A minibinder against a Parcubacteria acetyltransferase

The target is an acetyltransferase from the Parcubacteria group, possibly a single domain of a larger protein.

Target sequence: MDIDTRAFSIPVRRSVELRFIQSEEAGALYALVDKNRAYLEKWLPWVPEQKGQADSLENIRKRIERAQAGEMLDLGIYRDGELIGSIGFSRIVREHKKASIGYWISEELQGKGIMTDCVHALVTYGFKELHLHRIRIQCSVNNKKSAAIPERLGFIFEGTAREDELLGDHFESSKVYGILEHEWKSGNRK

The site combines loop residues S23, E24, E25 and K51 with helical residues A26, G27, A28, Q53, A54, D55, L57, E58 and R61. The binder is a 65-residue helical minibinder.

Starting sequence: SLREEFEDHKRRFFADGEYIEILEEKIRKKGPTEKNKKFIIISLKGMPKDLEEMIKLKKEIKEES

In silico complex, binder last:
Amino acid sequence: MDIDTRAFSIPVRRSVELRFIQSEEAGALYALVDKNRAYLEKWLPWVPEQKGQADSLENIRKRIERAQAGEMLDLGIYRDGELIGSIGFSRIVREHKKASIGYWISEELQGKGIMTDCVHALVTYGFKELHLHRIRIQCSVNNKKSAAIPERLGFIFEGTAREDELLGDHFESSKVYGILEHEWKSGNRK
Amino acid sequence: SLREEFEDHKRRFFADGEYIEILEEKIRKKGPTEKNKKFIIISLKGMPKDLEEMIKLKKEIKEES
Repeated sequence: MDIDTRAFSIPVRRSVELRFIQSEEAGALYALVDKNRAYLEKWLPWVPEQKGQADSLENIRKRIERAQAGEMLDLGIYRDGELIGSIGFSRIVREHKKASIGYWISEELQGKGIMTDCVHALVTYGFKELHLHRIRIQCSVNNKKSAAIPERLGFIFEGTAREDELLGDHFESSKVYGILEHEWKSGNRK
Repeated sequence: SLREEFEDHKRRFFADGEYIEILEEKIRKKGPTEKNKKFIIISLKGMPKDLEEMIKLKKEIKEES
């Protein structure tokens, strides 16, 4: 695929959009992750390996490379031009027209409906523009805020993936939510 | 492994160098900002630390073999 990563945008709502994080923003990305480190490490096993701006630069380059290969579409969440989190298709399986969504937002911005709107916009993009059939969200059984998002958006609970992820010193189970294209009515959802 | 740790520090060292170049190009095109200057300083401070670790690990790898 040949994506113009500097022009690409998915509008979410007034003042909020999804864009590729560019290489010059590596410092800003690292600063955001580090500011939220204690919170993010509770749920996201990759966070301890983000030790500096160099790691964020690599992350950004991998996101862009994987997006050009059609394997991923991992974006920054921007509010009023400021990076506040990340959301994307962490894995796209084109042969089966399916993808998985991952997301995080700055701790202080939780509970404001921003992530729900971001997930809504990305799901709509996935069905309409990527022609996906199925979209999945997995979140820790203990992460009630994260699980509330697919629940609010009408995803179907499909079960528990037992001890699916190693988090620090224990294995964490995940709730699995899925939604099919014919179940998603972007014009009818509020 | 010691070899993996060495390669991690090497990767970070060169990535910080590349990041400085990226920021200098942005400063050339759009002028400096306090954020870009700060991020350059952060990378400049990190590179010697990675180099010191690489030198230490190189000795340890040689002694292990």

All structures and changes in binding reported here are computed, not measured. Each design is made from the running best, initially the starting sequence, and compared with it. Changes always refer to binder residues.

With Y19F and F39M in place, design 1 is predicted to underperform the running best by a wide margin. No reliable bound structure emerges. Y19, on the binder's first helix, packs against the target's E24, A26, G27 and Q53 and hydrogen bonds to the backbone of E24, A26 and G27. F39, on the second helix, covers the target's G27, A28 and Q53. Losing either the tyrosine hydroxyl or the flat ring at 39 could explain the result.

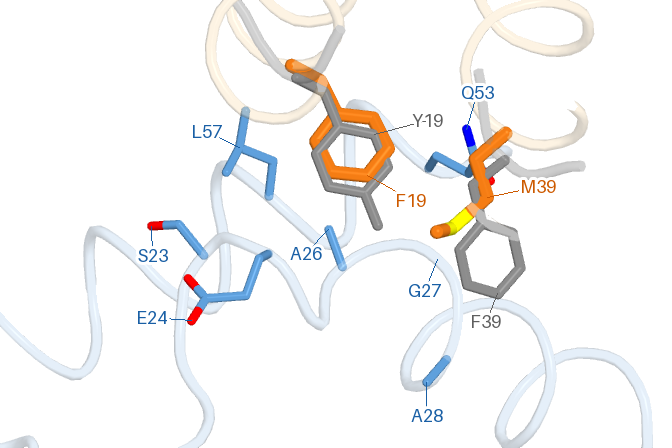
Y19F and F39M near target E24, A26, G27, A28 and Q53, with old side chains gray, new ones orange and target residues blue. Dashes in these pictures mark polar contacts in a single prediction; the discussion ignores those that don't recur across predictions.

Design 2 introduces K26V, F39Y and I42N, and the computed verdict is stabilizing for binding. V26 rests on the target's E24 as the lysine did, and Y39 preserves the phenylalanine's contacts, including a backbone hydrogen bond to the target's Q53. N42 retains the isoleucine's packing on Q53 and adds a hydrogen bond. Pairing two amides is a plausible source of the gain, although no change is isolated. All three carry forward in the new running best.

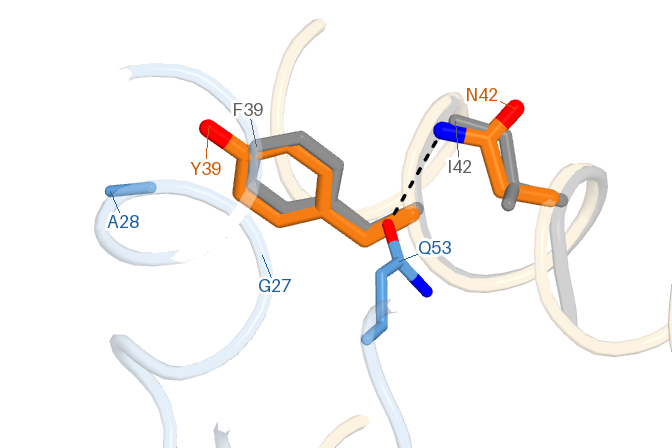
F39Y and I42N beside target G27, A28 and Q53.

Design 3 tries E18W, Y19R and Y39N, and modelled binding drops sharply. The changes remove E18's salt bridge to the target's R61 and both tyrosine rings lying against the target's G27. The variant cannot be placed with confidence, perhaps because flexible arginine and small asparagine replace that flat surface poorly.

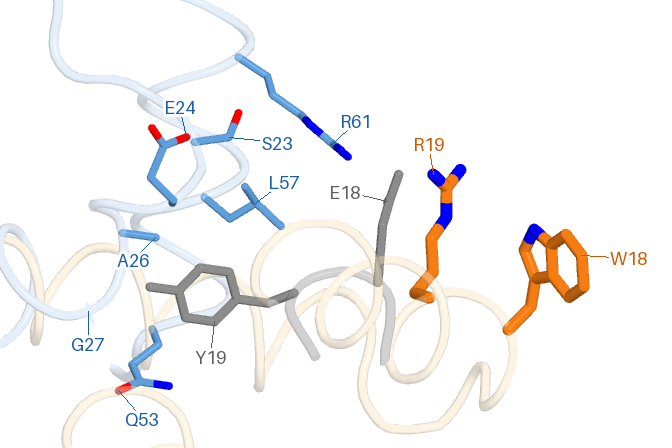
Y19R and E18W near target E24, G27, Q53 and R61.

Against the target, design 4, with Y39N and N42Q, is predicted to perform far worse than the running best. Its bound position is uncertain. Asparagine is probably too small to cover the target's G27 and A28, while the longer glutamine may misalign the amide that bonded to Q53.

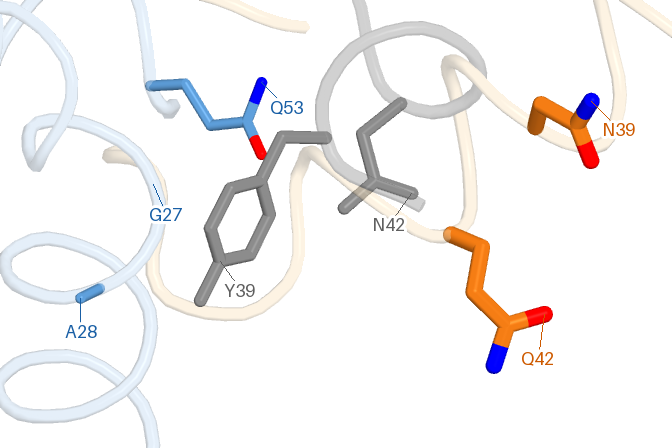
Y39N and N42Q beside target G27, A28 and Q53.

Design 5, the A15V and E18Y variant, is expected to be a stronger binder than the running best. On the first helix, V15 keeps the alanine's contacts with the target's A54 and E58 and also reaches L57, a natural partner for a branched hydrophobic side chain. Y18 packs on the target's R61 but gives up the salt bridge. Elsewhere, binder R11 forms a salt bridge with E58, and R12 stops packing on D55. Both changes carry forward in the new running best.

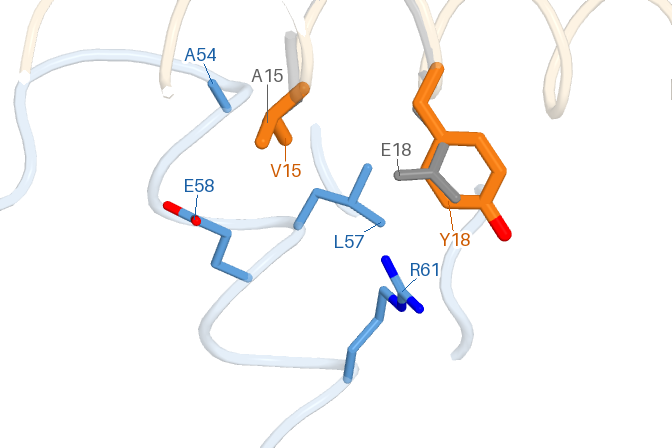
A15V and E18Y against target A54, L57, E58 and R61.

With G17A and Y18E in place, design 6 roughly matches the running best in the prediction. Position 17 makes no steady target contact with either residue, and E18 restores the salt bridge to the target's R61. This suggests that V15 supplied the preceding gain, though G17A clouds the comparison. The running best stays unchanged.

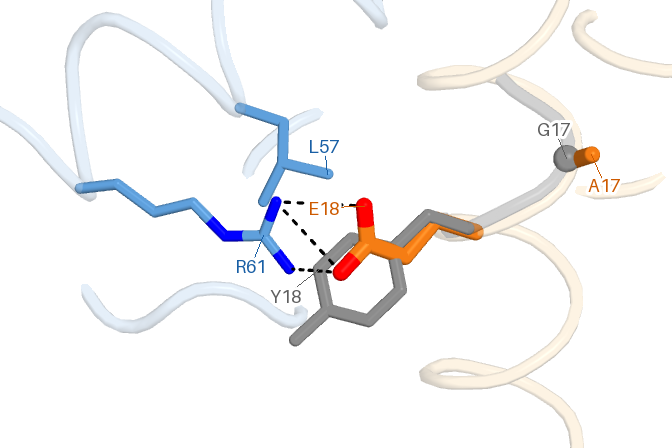
Y18E and G17A near target L57 and R61.

For design 7, which combines Y18E, N36T and M47R, the computed verdict is strongly destabilizing for binding. No dependable complex is found. Y18E was just tolerated, and N36 and M47, on the second helix, have no steady target contact, so the contacts do not explain the loss. Arginine at 47 might disturb the binder's own packing.

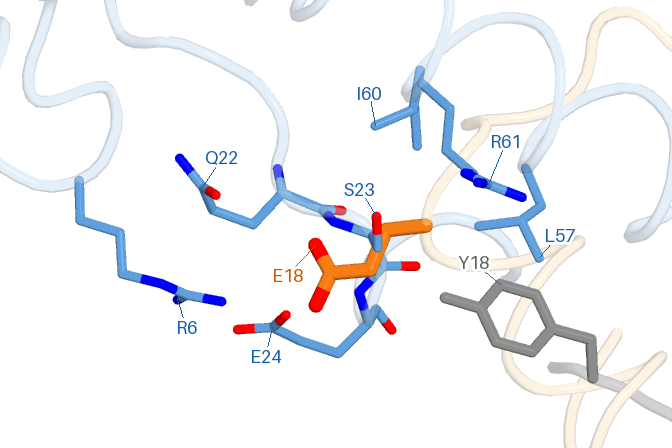
Y18E with target E24, L57 and R61 among the surrounding residues.

Design 8 pairs Y18E with K49F, and predicted binding falls steeply. The binding mode is again unresolved. Y18's packing on the target's R61 is given up, while K49, on the second helix, has no steady target contact to lose. The cause is unclear.

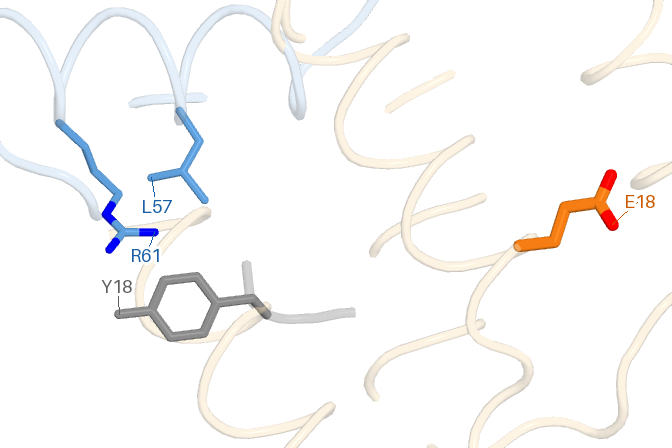
Y18E near target L57 and R61.

Design 9, carrying N36T and P48V, performs on a par with the running best in the model. Neither second-helix position holds a steady contact before or after. Packing is lost between binder L23 and target E24, Y39 and A28, and N42 and Q53, at no evident cost. Neither change is kept.

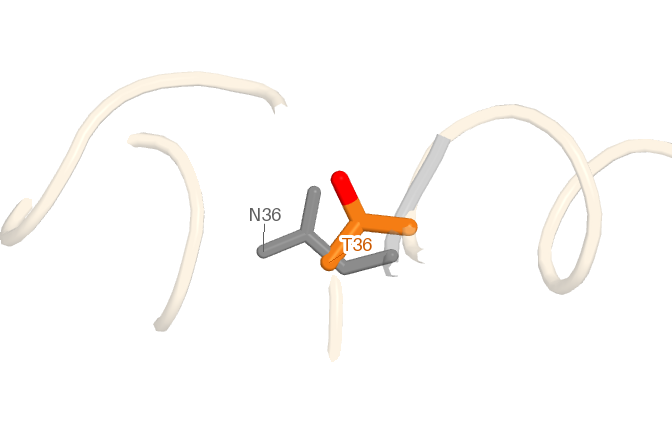
N36T, with no target residue close enough to draw.

The R3E and Y18E variant, design 10, is about level with the running best in predicted binding. Position 3, on the first helix, stays out of the interface. E18 again trades ring packing for a salt bridge with the target's R61, and binder R12 gains packing on the target's K51 and D55. Either way of engaging R61 appears workable, and Y18 is retained.

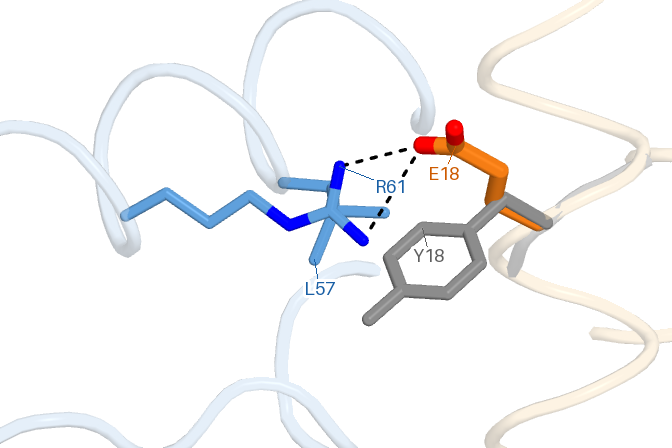
Y18E beside target L57 and R61.

With Y18E and P32A in place, design 11 is predicted to fall far short of the running best. No convincing bound arrangement results. P32 lies in the loop between the first two helices, without steady target contact. Replacing a rigid proline could loosen that loop, but the contacts themselves offer no explanation.

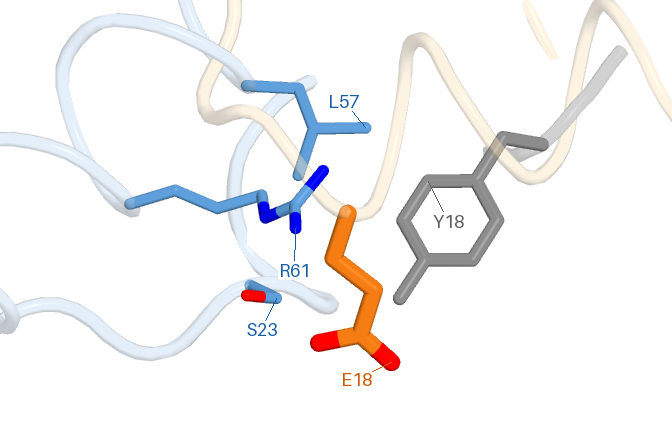
Y18E near target S23, L57 and R61.

Design 12 introduces P32A and K45E, and the computed verdict is roughly neutral for binding. Neither the loop position nor position 45 on the second helix engages the target, before or after. P32A, like Y18E, is therefore tolerated in some combinations, so design 11 cannot be attributed to either alone. The running best stands.

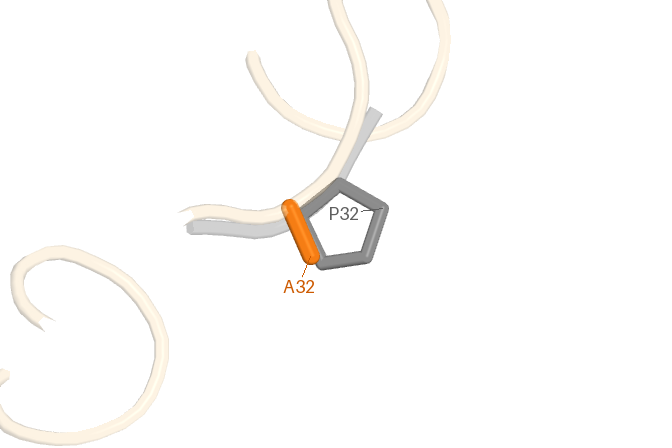
P32A, with no target residue within drawing range.

Design 13 tries V26N and S43Q, and modelled binding drops heavily. The model finds no trustworthy fit. V26 packed on the target's E24, and S43, on the second helix, hydrogen bonded to the target's Q53. Glutamine may be too long for a bond made by a short serine, while asparagine at 26 offers less nonpolar surface.

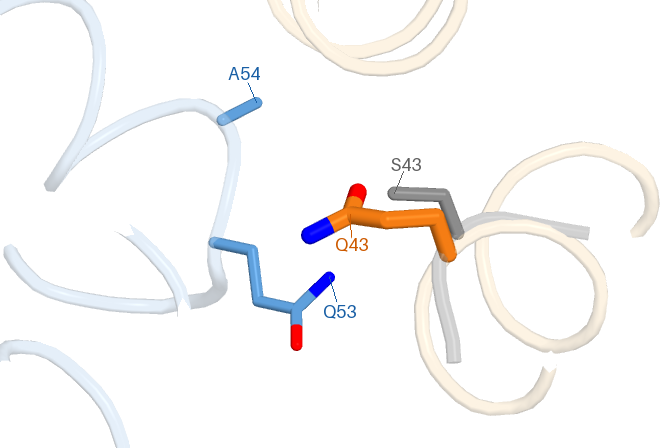
S43Q beside target Q53 and A54.

Against the target, design 14, with R12H and S43R, is expected to perform much worse than the running best. Its placement is unreliable. R12 packed on the target's A54 while sitting near the like-charged K51. Histidine should ease that repulsion, but may not reproduce the packing. Arginine is also a second long replacement for S43, consistent with limited room beside the target's Q53.

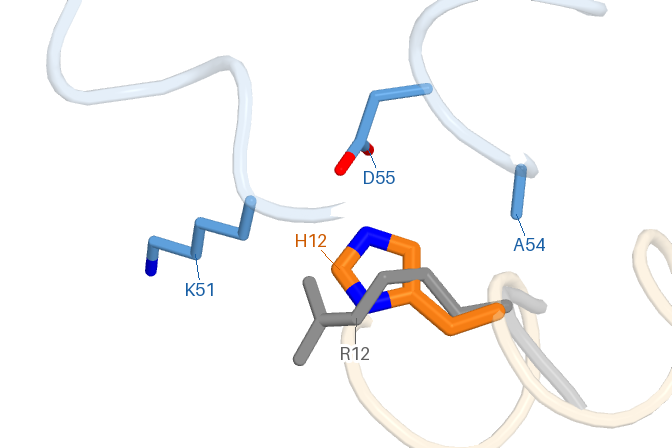
R12H near target K51, A54 and D55.

Design 15, the Y19K, L23H and Y39Q variant, is predicted to be a much weaker binder than the running best. No well-defined complex appears. The changes replace L23, which packed on the target's E24, and both tyrosines. In the running best, Y39 also hydrogen bonds to the backbone of the target's A28. Flexible polar side chains probably cannot supply a tyrosine's combination of broad packing and a firmly positioned hydroxyl.

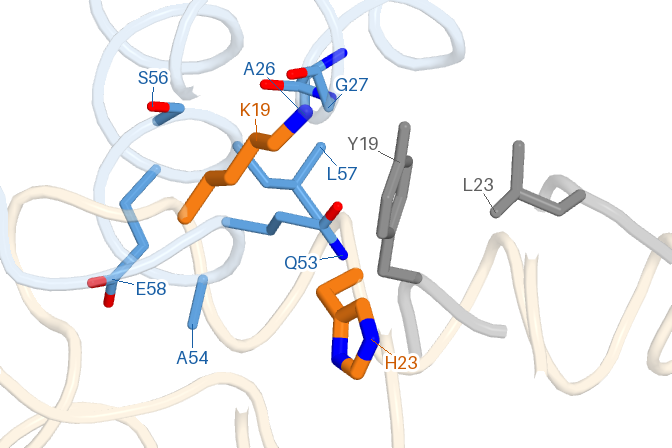
Y19K and L23H with target A26, G27, Q53 and L57 nearby.

With R12W, L23E and V26I in place, design 16 substantially underperforms the running best in the prediction. It has no credible bound geometry. L23 and V26 both packed on the target's E24, so glutamate at 23 would bring like charges together. Tryptophan may also fit poorly where R12 met the target's A54. The individual effects cannot be separated.

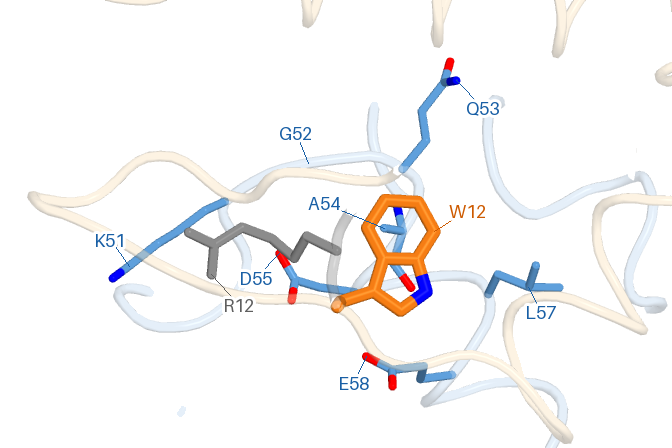
R12W near target K51, A54, D55 and E58.

For design 17, with I27V and Y39N, the computed verdict is strongly destabilizing for binding. The variant cannot be positioned reliably. I27, on the first helix, has no steady target contact, and valine is a conservative replacement. Y39N is the likelier cause, since it removes the ring over the target's G27 and A28, as in other heavily penalized designs.

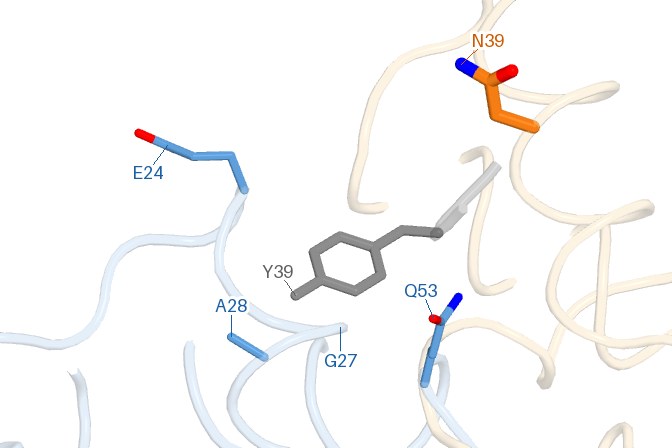
Y39N near target E24, G27, A28 and Q53.

The best design overall is design 5, which carries A15V, E18Y, K26V, F39Y and I42N. Its modelled interface is confident, and it is predicted to bind far better than the starting sequence.

Final sequence: SLREEFEDHKRRFFVDGYYIEILEEVIRKKGPTEKNKKYIINSLKGMPKDLEEMIKLKKEIKEES

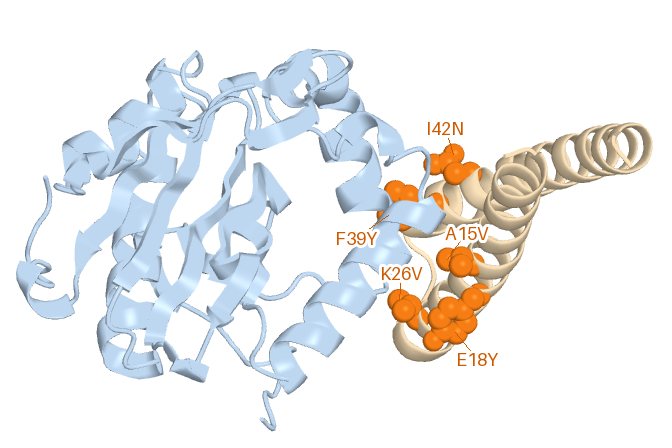
The final complex, with the target pale blue, the binder pale orange and side chains that differ from the start as orange spheres.

For this target, the predictions favor aromatic rings at binder positions 19 and 39, covering the target's small A26, G27 and A28 and bonding to the nearby backbone. Tyrosine serves at both, and phenylalanine is also workable at 39. They favor short polar side chains, N42 and S43, against the target's Q53, and a compact hydrophobic residue at 15 against A54 and L57. Binder I22, L23 and V26 provide nonpolar packing around the target's E24, R11 pairs with E58, and R12 rests on A54. Position 18 can meet R61 with tyrosine or glutamate, although glutamate is less consistent across combinations.

The predictions disfavor designs that replace Y19, remove the ring at 39, lengthen 42 or 43, replace R12 with a ring, or put polar residues at 23 or asparagine at 26. Each of these inferences rests on combined changes. Changes away from the interface bring no predicted gain here, and some accompany large losses.